Mutating a minibinder against a PAAR repeat-containing protein

The target is a PAAR repeat-containing protein from Burkholderiaceae.

Target sequence: MKRFDIVKGDTTTAGGVVQRGDSGDLLNGREQAYENDPVMCPACGSVGVIKCDGPRHSMTGPDGRQAALSDDLCICKCEPHPKLIASQSTSYTEV

Starting binder sequence: SRRAMRNVARDVRELMERLEEVIREAERLGDDASGFREYLELLRELLRKGEAGELTYGEFHSAFRALARTIHRMVSDYKEMLRERRARAQ

Co-folded model of the target and the binder:
Amino acid sequence: MKRFDIVKGDTTTAGGVVQRGDSGDLLNGREQAYENDPVMCPACGSVGVIKCDGPRHSMTGPDGRQAALSDDLCICKCEPHPKLIASQSTSYTEV
Amino acid sequence: SRRAMRNVARDVRELMERLEEVIREAERLGDDASGFREYLELLRELLRKGEAGELTYGEFHSAFRALARTIHRMVSDYKEMLRERRARAQ
């Protein structure tokens, strides 16, 4: 099963948008996102944070947080929590 | 930064350990592990370069990501083959 890397500007199942990632870690020119990075969620009007969920292989960022993957959660006021959607399919991990 | 470089190095070492376990199992079962051993050597060289200061953080992290993607795919494929082989033996 492939899980795809998440970058700044990627969306959620509720139309949320990842607000930023790590400026020193670019994937095709876009900042790669990590756990606790902010997600603006218009569906509930809150700013959520990325929570890593499900199988993964360790990919640790510069401040010790794990890299976000497709289907990770946006912890906002929505119930159920929205899931992250990758905008690319060339960078992934096989779980 | 030194912390960022250490984070990548730790992840490289962790993957090397997992790949060594796969190699040991493959050899115990009489399977060809030469492809896994080639990637283990690539990880060793990557780690050496990263720790020697020969790479920027971006270069180190990007190279690790590319190797990890291939290694996990190879390991996943091998584990699937083992599951199929065991199912047929029953």

All structures and binding effects described here are computed predictions, not measurements.

1. Q: Claim: the candidate with H to M at position 72, in helix 3, and the starting binder are predicted to bind about equally. True or false? A: False; the candidate is predicted to bind far better and becomes the current lead. Histidine rests against target H57 and E94, and methionine adds target T93, perhaps because its flexible chain adapts to this surface. Elsewhere, binder R65 gains a salt bridge to target D5 and binder R69 a hydrogen bond to target Q32, while the start of helix 1 loses contacts, so the benefit may not be purely local.

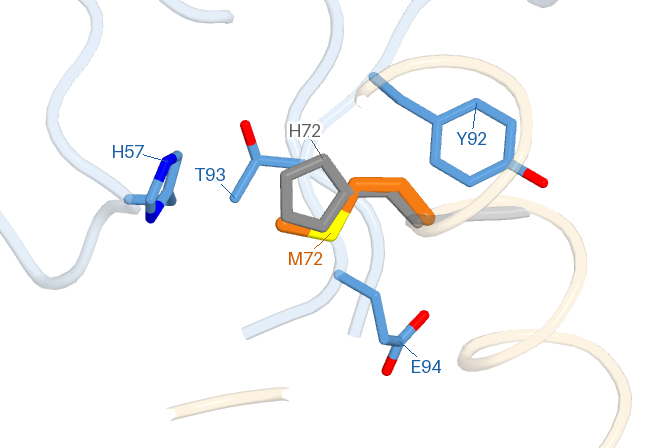
H to M at position 72, with the old side chain gray, the new one orange, and target H57, Y92, T93 and E94 blue. In every panel, a dashed line is a polar contact in that particular model; the description keeps to bonds found in a majority of the models.

2. Q: If we mutate M to L at position 72, do we lose predicted affinity? A: Yes, it falls sharply, and methionine stays. Leucine touches target H57 but gives up T93 and E94, and binder R69 loses its hydrogen bonds to target Q32 and S91. Hydrophobicity alone seems insufficient: the shorter, branched leucine may lack the reach to span this patch.

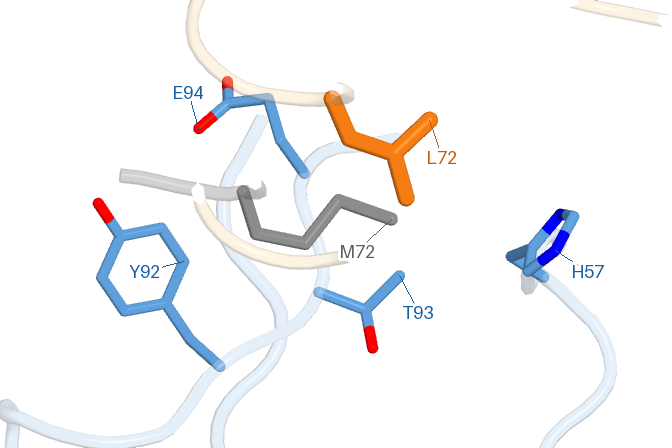
M to L at position 72, with target H57, Y92, T93 and E94.

3. Q: Is predicted binding preserved, improved, or reduced following A to R at position 52, in helix 2? A: Improved, and this candidate becomes the current lead. Neither alanine nor arginine makes a lasting contact with the target, so the contacts do not explain the gain.

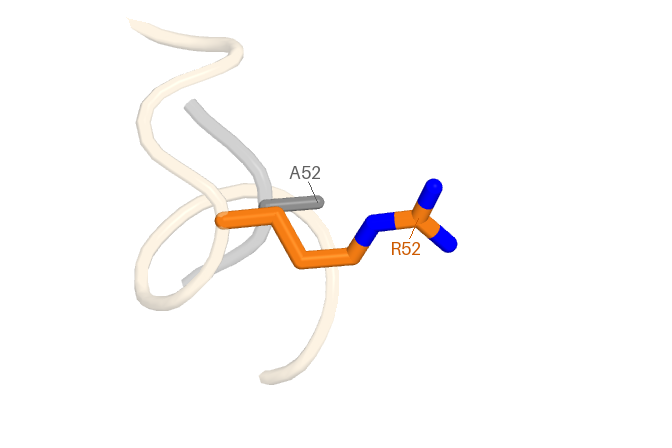
A to R at position 52, with no target residue near enough to show.

4. Q: Is it correct to say that the candidate with R to Y at position 18, in helix 1, outperforms the current lead in predicted binding? A: Correct; it does, and the mutation is carried forward. Arginine lies against target H57 and hydrogen bonds to both that residue and the backbone of target R56. Tyrosine keeps only the packing with H57. A fairly rigid aromatic ring may suit this histidine better than a long, charged chain, even at the cost of hydrogen bonds.

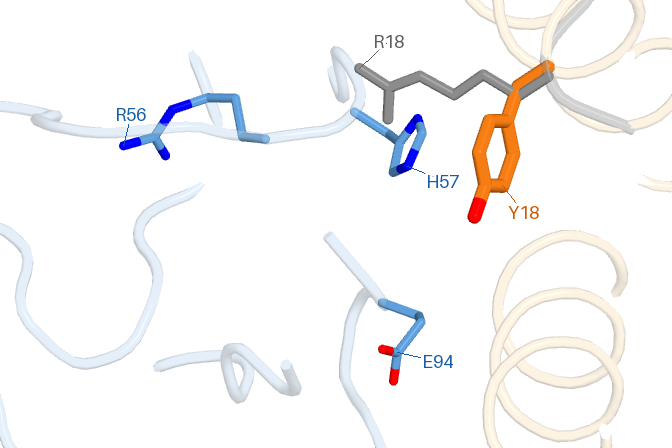
R to Y at position 18, with target R56, H57 and E94.

5. Q: How does the candidate with E to H at position 14, in helix 1, fare against the current lead? A: It fares about equally in predicted binding and is not adopted. Glutamate only grazes target S58, and histidine has no persistent partner. Binder V75 also loses touch with target E94, at little apparent cost.

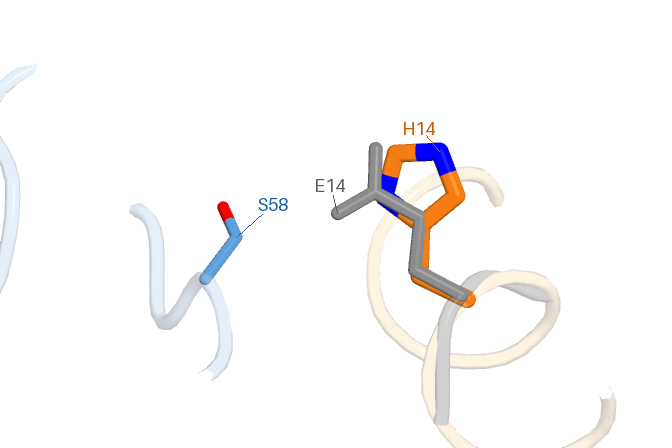
E to H at position 14, with target S58.

6. Q: Claim: the candidate with D to H at position 11, in helix 1, and the current lead are predicted to bind about equally. True or false? A: False; the candidate is predicted to bind far worse and is dropped. Aspartate hydrogen bonds to target S58 and T60, including the T60 backbone. With histidine, the binder cannot be placed reliably, so its contacts are unknown. A bulky ring probably cannot reproduce the bonds that a compact carboxylate makes with this loop.

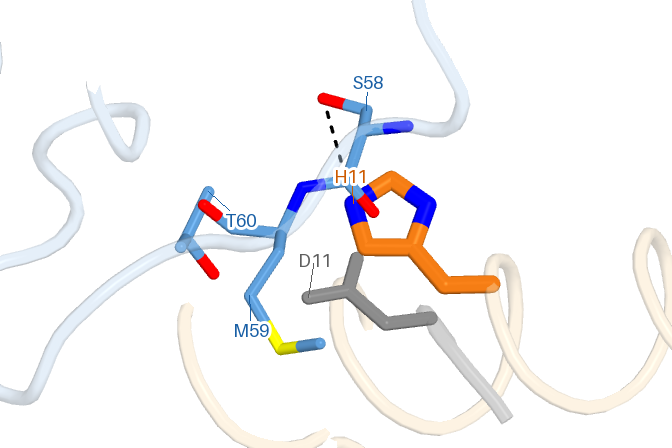
D to H at position 11, with target S58, M59 and T60.

7. Q: If we mutate R to E at position 13, in helix 1, do we lose predicted affinity? A: No, it stays about level, and the current lead is unchanged. Neither side chain engages the target steadily, which may be why reversing the charge is tolerated. Binder R10 loses its hydrogen bond to target T60 and binder V75 its contact with target E94, suggesting that neither is essential.

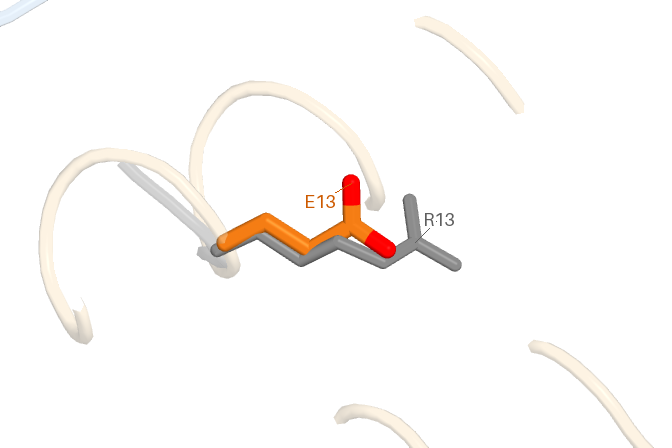
R to E at position 13, with no target residue close enough to draw.

8. Q: Is predicted binding preserved, improved, or reduced following S to H at position 76, in helix 3? A: Greatly reduced, so serine stays. Serine nestles against target Y92 and E94 and hydrogen bonds to E94, whereas histidine retains only the packing with E94. Binder R65 and R69 also lose hydrogen bonds to target Y34 and S91, respectively, and new contacts elsewhere do not compensate. The larger ring may keep the helix from seating closely on the target strand.

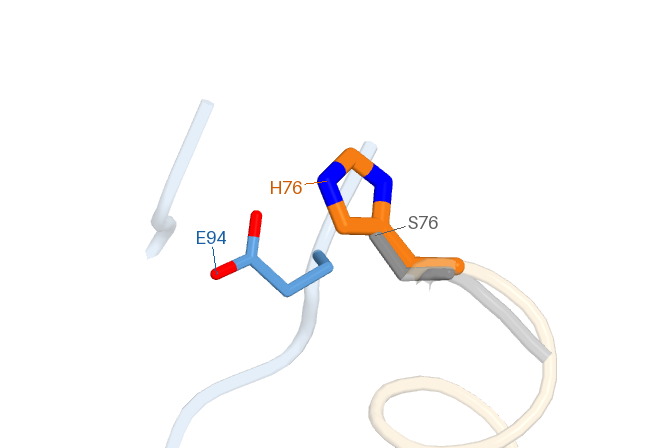
S to H at position 76, with target E94.

9. Q: Is it correct to say that the candidate with H to M at position 61, in helix 3, outperforms the current lead in predicted binding? A: Incorrect; it underperforms and is set aside. Histidine hydrogen bonds to target Y34, while methionine leans on target M59 instead. Binder R65 also loses its salt bridge to target D5. The added nonpolar contact appears to be worth less than these polar links.

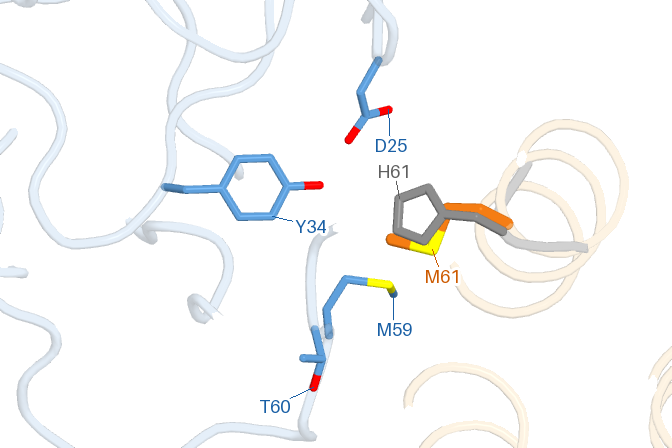
H to M at position 61, with target D25, Y34, M59 and T60.

10. Q: Briefly, how does the candidate with M to Y at position 72 fare against the current lead? A: It fares worse in predicted binding and is not kept. In the current lead, methionine touches target H57, Y92, T93 and E94. Tyrosine touches the same residues, and binder K79 even gains a salt bridge to target E94. The contacts do not account for the decline, though the large, rigid ring may fit less comfortably.

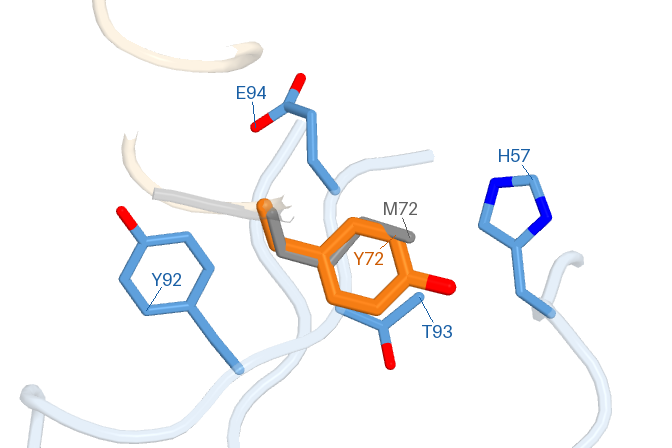
M to Y at position 72, with target H57, Y92, T93 and E94.

11. Q: Claim: the candidate with R to Y at position 65, in helix 3, and the current lead are predicted to bind about equally. True or false? A: False; the candidate is predicted to bind worse, so arginine stays. Both residues hydrogen bond to target Y34 and lie against target M59, and tyrosine adds a bond to the M59 backbone. However, neutral tyrosine forfeits arginine's salt bridges to target D5 and D25, and binder H61 loses its bond to Y34. Although binder R69 picks up D5, this acidic patch seems best served by a positive charge at position 65.

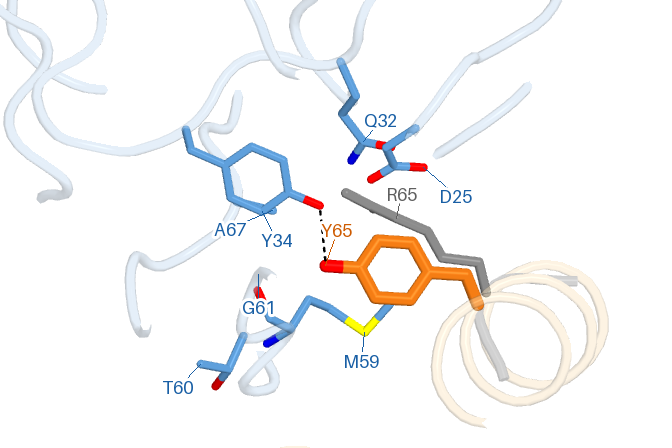
R to Y at position 65, with target D25, Q32, Y34, M59, T60, G61 and A67.

12. Q: If we mutate D to Q at position 11, do we lose predicted affinity? A: Yes, it falls steeply, and aspartate is retained. Glutamine keeps the hydrogen bonds to target T60 but loses target S58. The binder shifts, with its N7 and R10 letting go of T60 and its Y18 leaving target H57. Together with the histidine result, this suggests that the loop needs aspartate's short reach, its negative charge, or both.

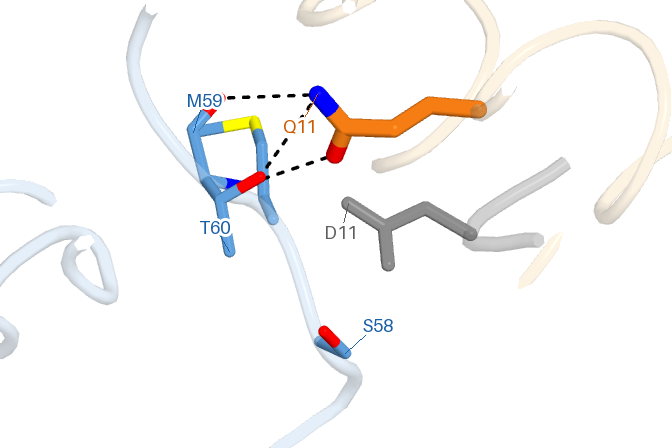
D to Q at position 11, with target S58, M59 and T60.

13. Q: Is predicted binding preserved, improved, or reduced following E to A at position 59, in helix 3? A: Preserved, and the current lead stands. Neither residue has a steady partner on the target, so trimming the side chain plausibly costs little. Binder R65 gains a contact with target Q32 without evident benefit.

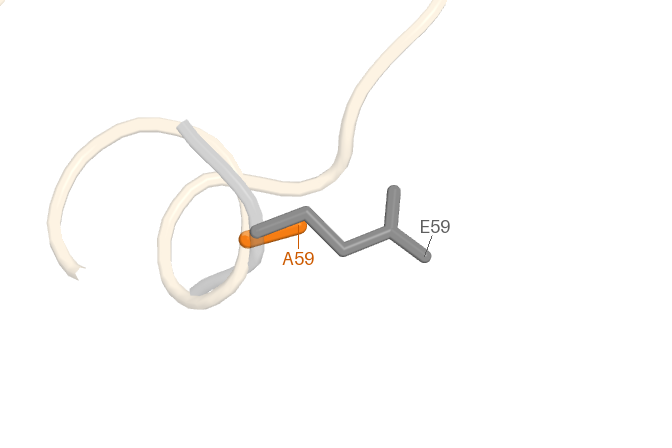
E to A at position 59, with no target residue near enough to show.

14. Q: Is it correct to say that the candidate with R to E at position 73, in helix 3, outperforms the current lead in predicted binding? A: Incorrect; the two are on par, and arginine remains. Arginine lies against target Y92, which glutamate only brushes, and binder R65 again picks up target Q32. The contact between position 73 and Y92 appears to contribute little.

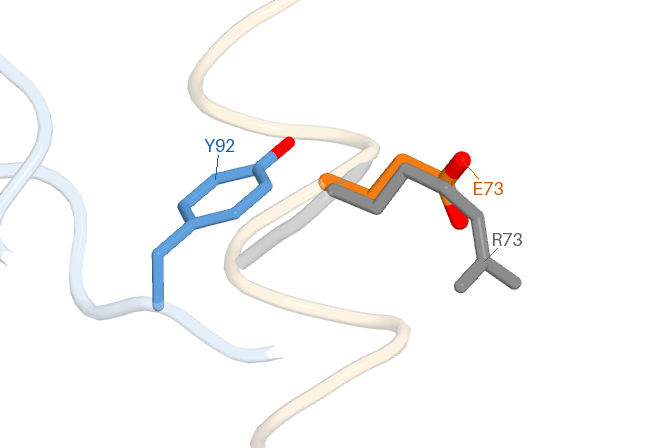
R to E at position 73, with target Y92.

15. Q: How does the candidate with M to H at position 72 fare against the current lead? A: It fares about equally in predicted binding, and methionine stays. The restored histidine loses target Y92 but touches target H57 and T93 and hydrogen bonds to the backbone of target E94. Binder E14 also gains a bond to the backbone of target S58. Methionine's large advantage in the first candidate thus seems to depend on context: with binder Y18 and R52 present, histidine makes contacts that it lacks in the starting design.

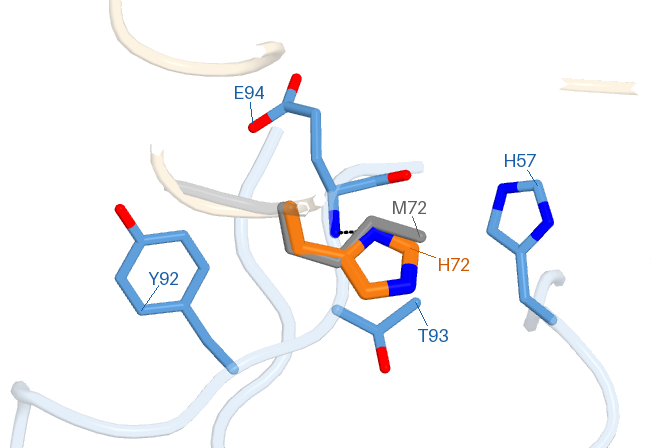
M to H at position 72, with target H57, Y92, T93 and E94.

16. Q: Claim: the candidate with R to I at position 73 and the current lead are predicted to bind about equally. True or false? A: True, about equally, and the mutation is not adopted. Isoleucine rests against target Y92, as arginine does. Since positive, negative and nonpolar residues fare alike, this position appears permissive.

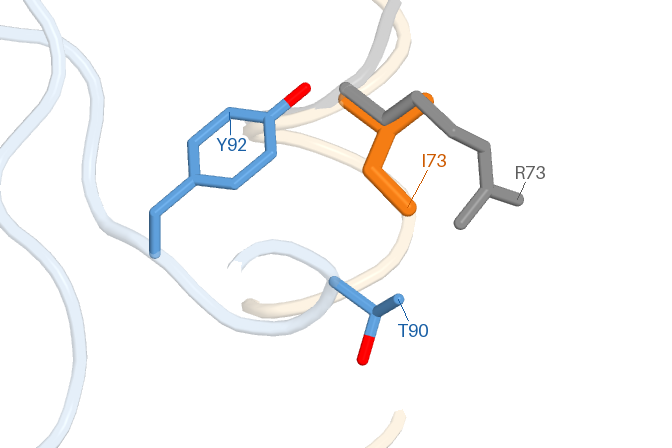
R to I at position 73, with target T90 and Y92.

The best design overall is candidate 4, which combines H to M at position 72, A to R at position 52 and R to Y at position 18. It is predicted to bind far better than the starting binder, and its interface is modelled with confidence.

Final sequence: SRRAMRNVARDVRELMEYLEEVIREAERLGDDASGFREYLELLRELLRKGERGELTYGEFHSAFRALARTIMRMVSDYKEMLRERRARAQ

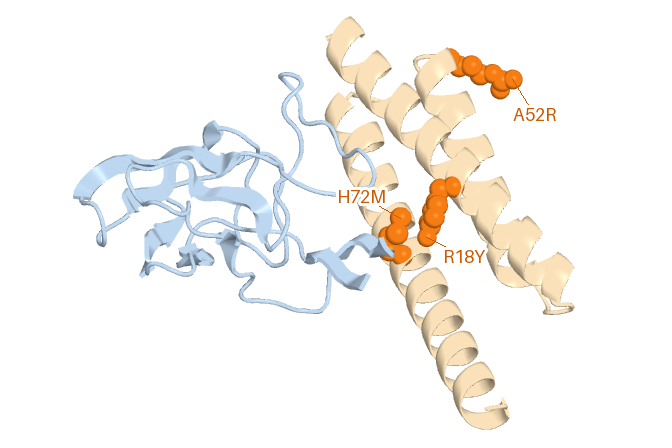
The final complex, with the target pale blue, the binder pale orange and the side chains that differ from the start as orange spheres.

On binder helix 1, the predictions favor a short carboxylate, D11, to hydrogen bond with target S58 and T60, and tyrosine over arginine at position 18, against target H57. On helix 3, they favor a polar H61 for target Y34, a positive R65 for target D5 and D25, and a small hydroxyl-bearing S76 beside target Y92 and E94. Binder position 72 does best spanning target H57 and the strand around T93 and E94, with methionine or, in the final background, histidine. Away from the interface, binder R52 helps for reasons that remain unclear.

The predictions argue against histidine or glutamine at binder position 11, methionine at 61, tyrosine at 65, leucine or tyrosine at 72, and histidine at 76. Binder positions 13, 14, 59 and 73 tolerate the mutations tried but gain no predicted affinity from them.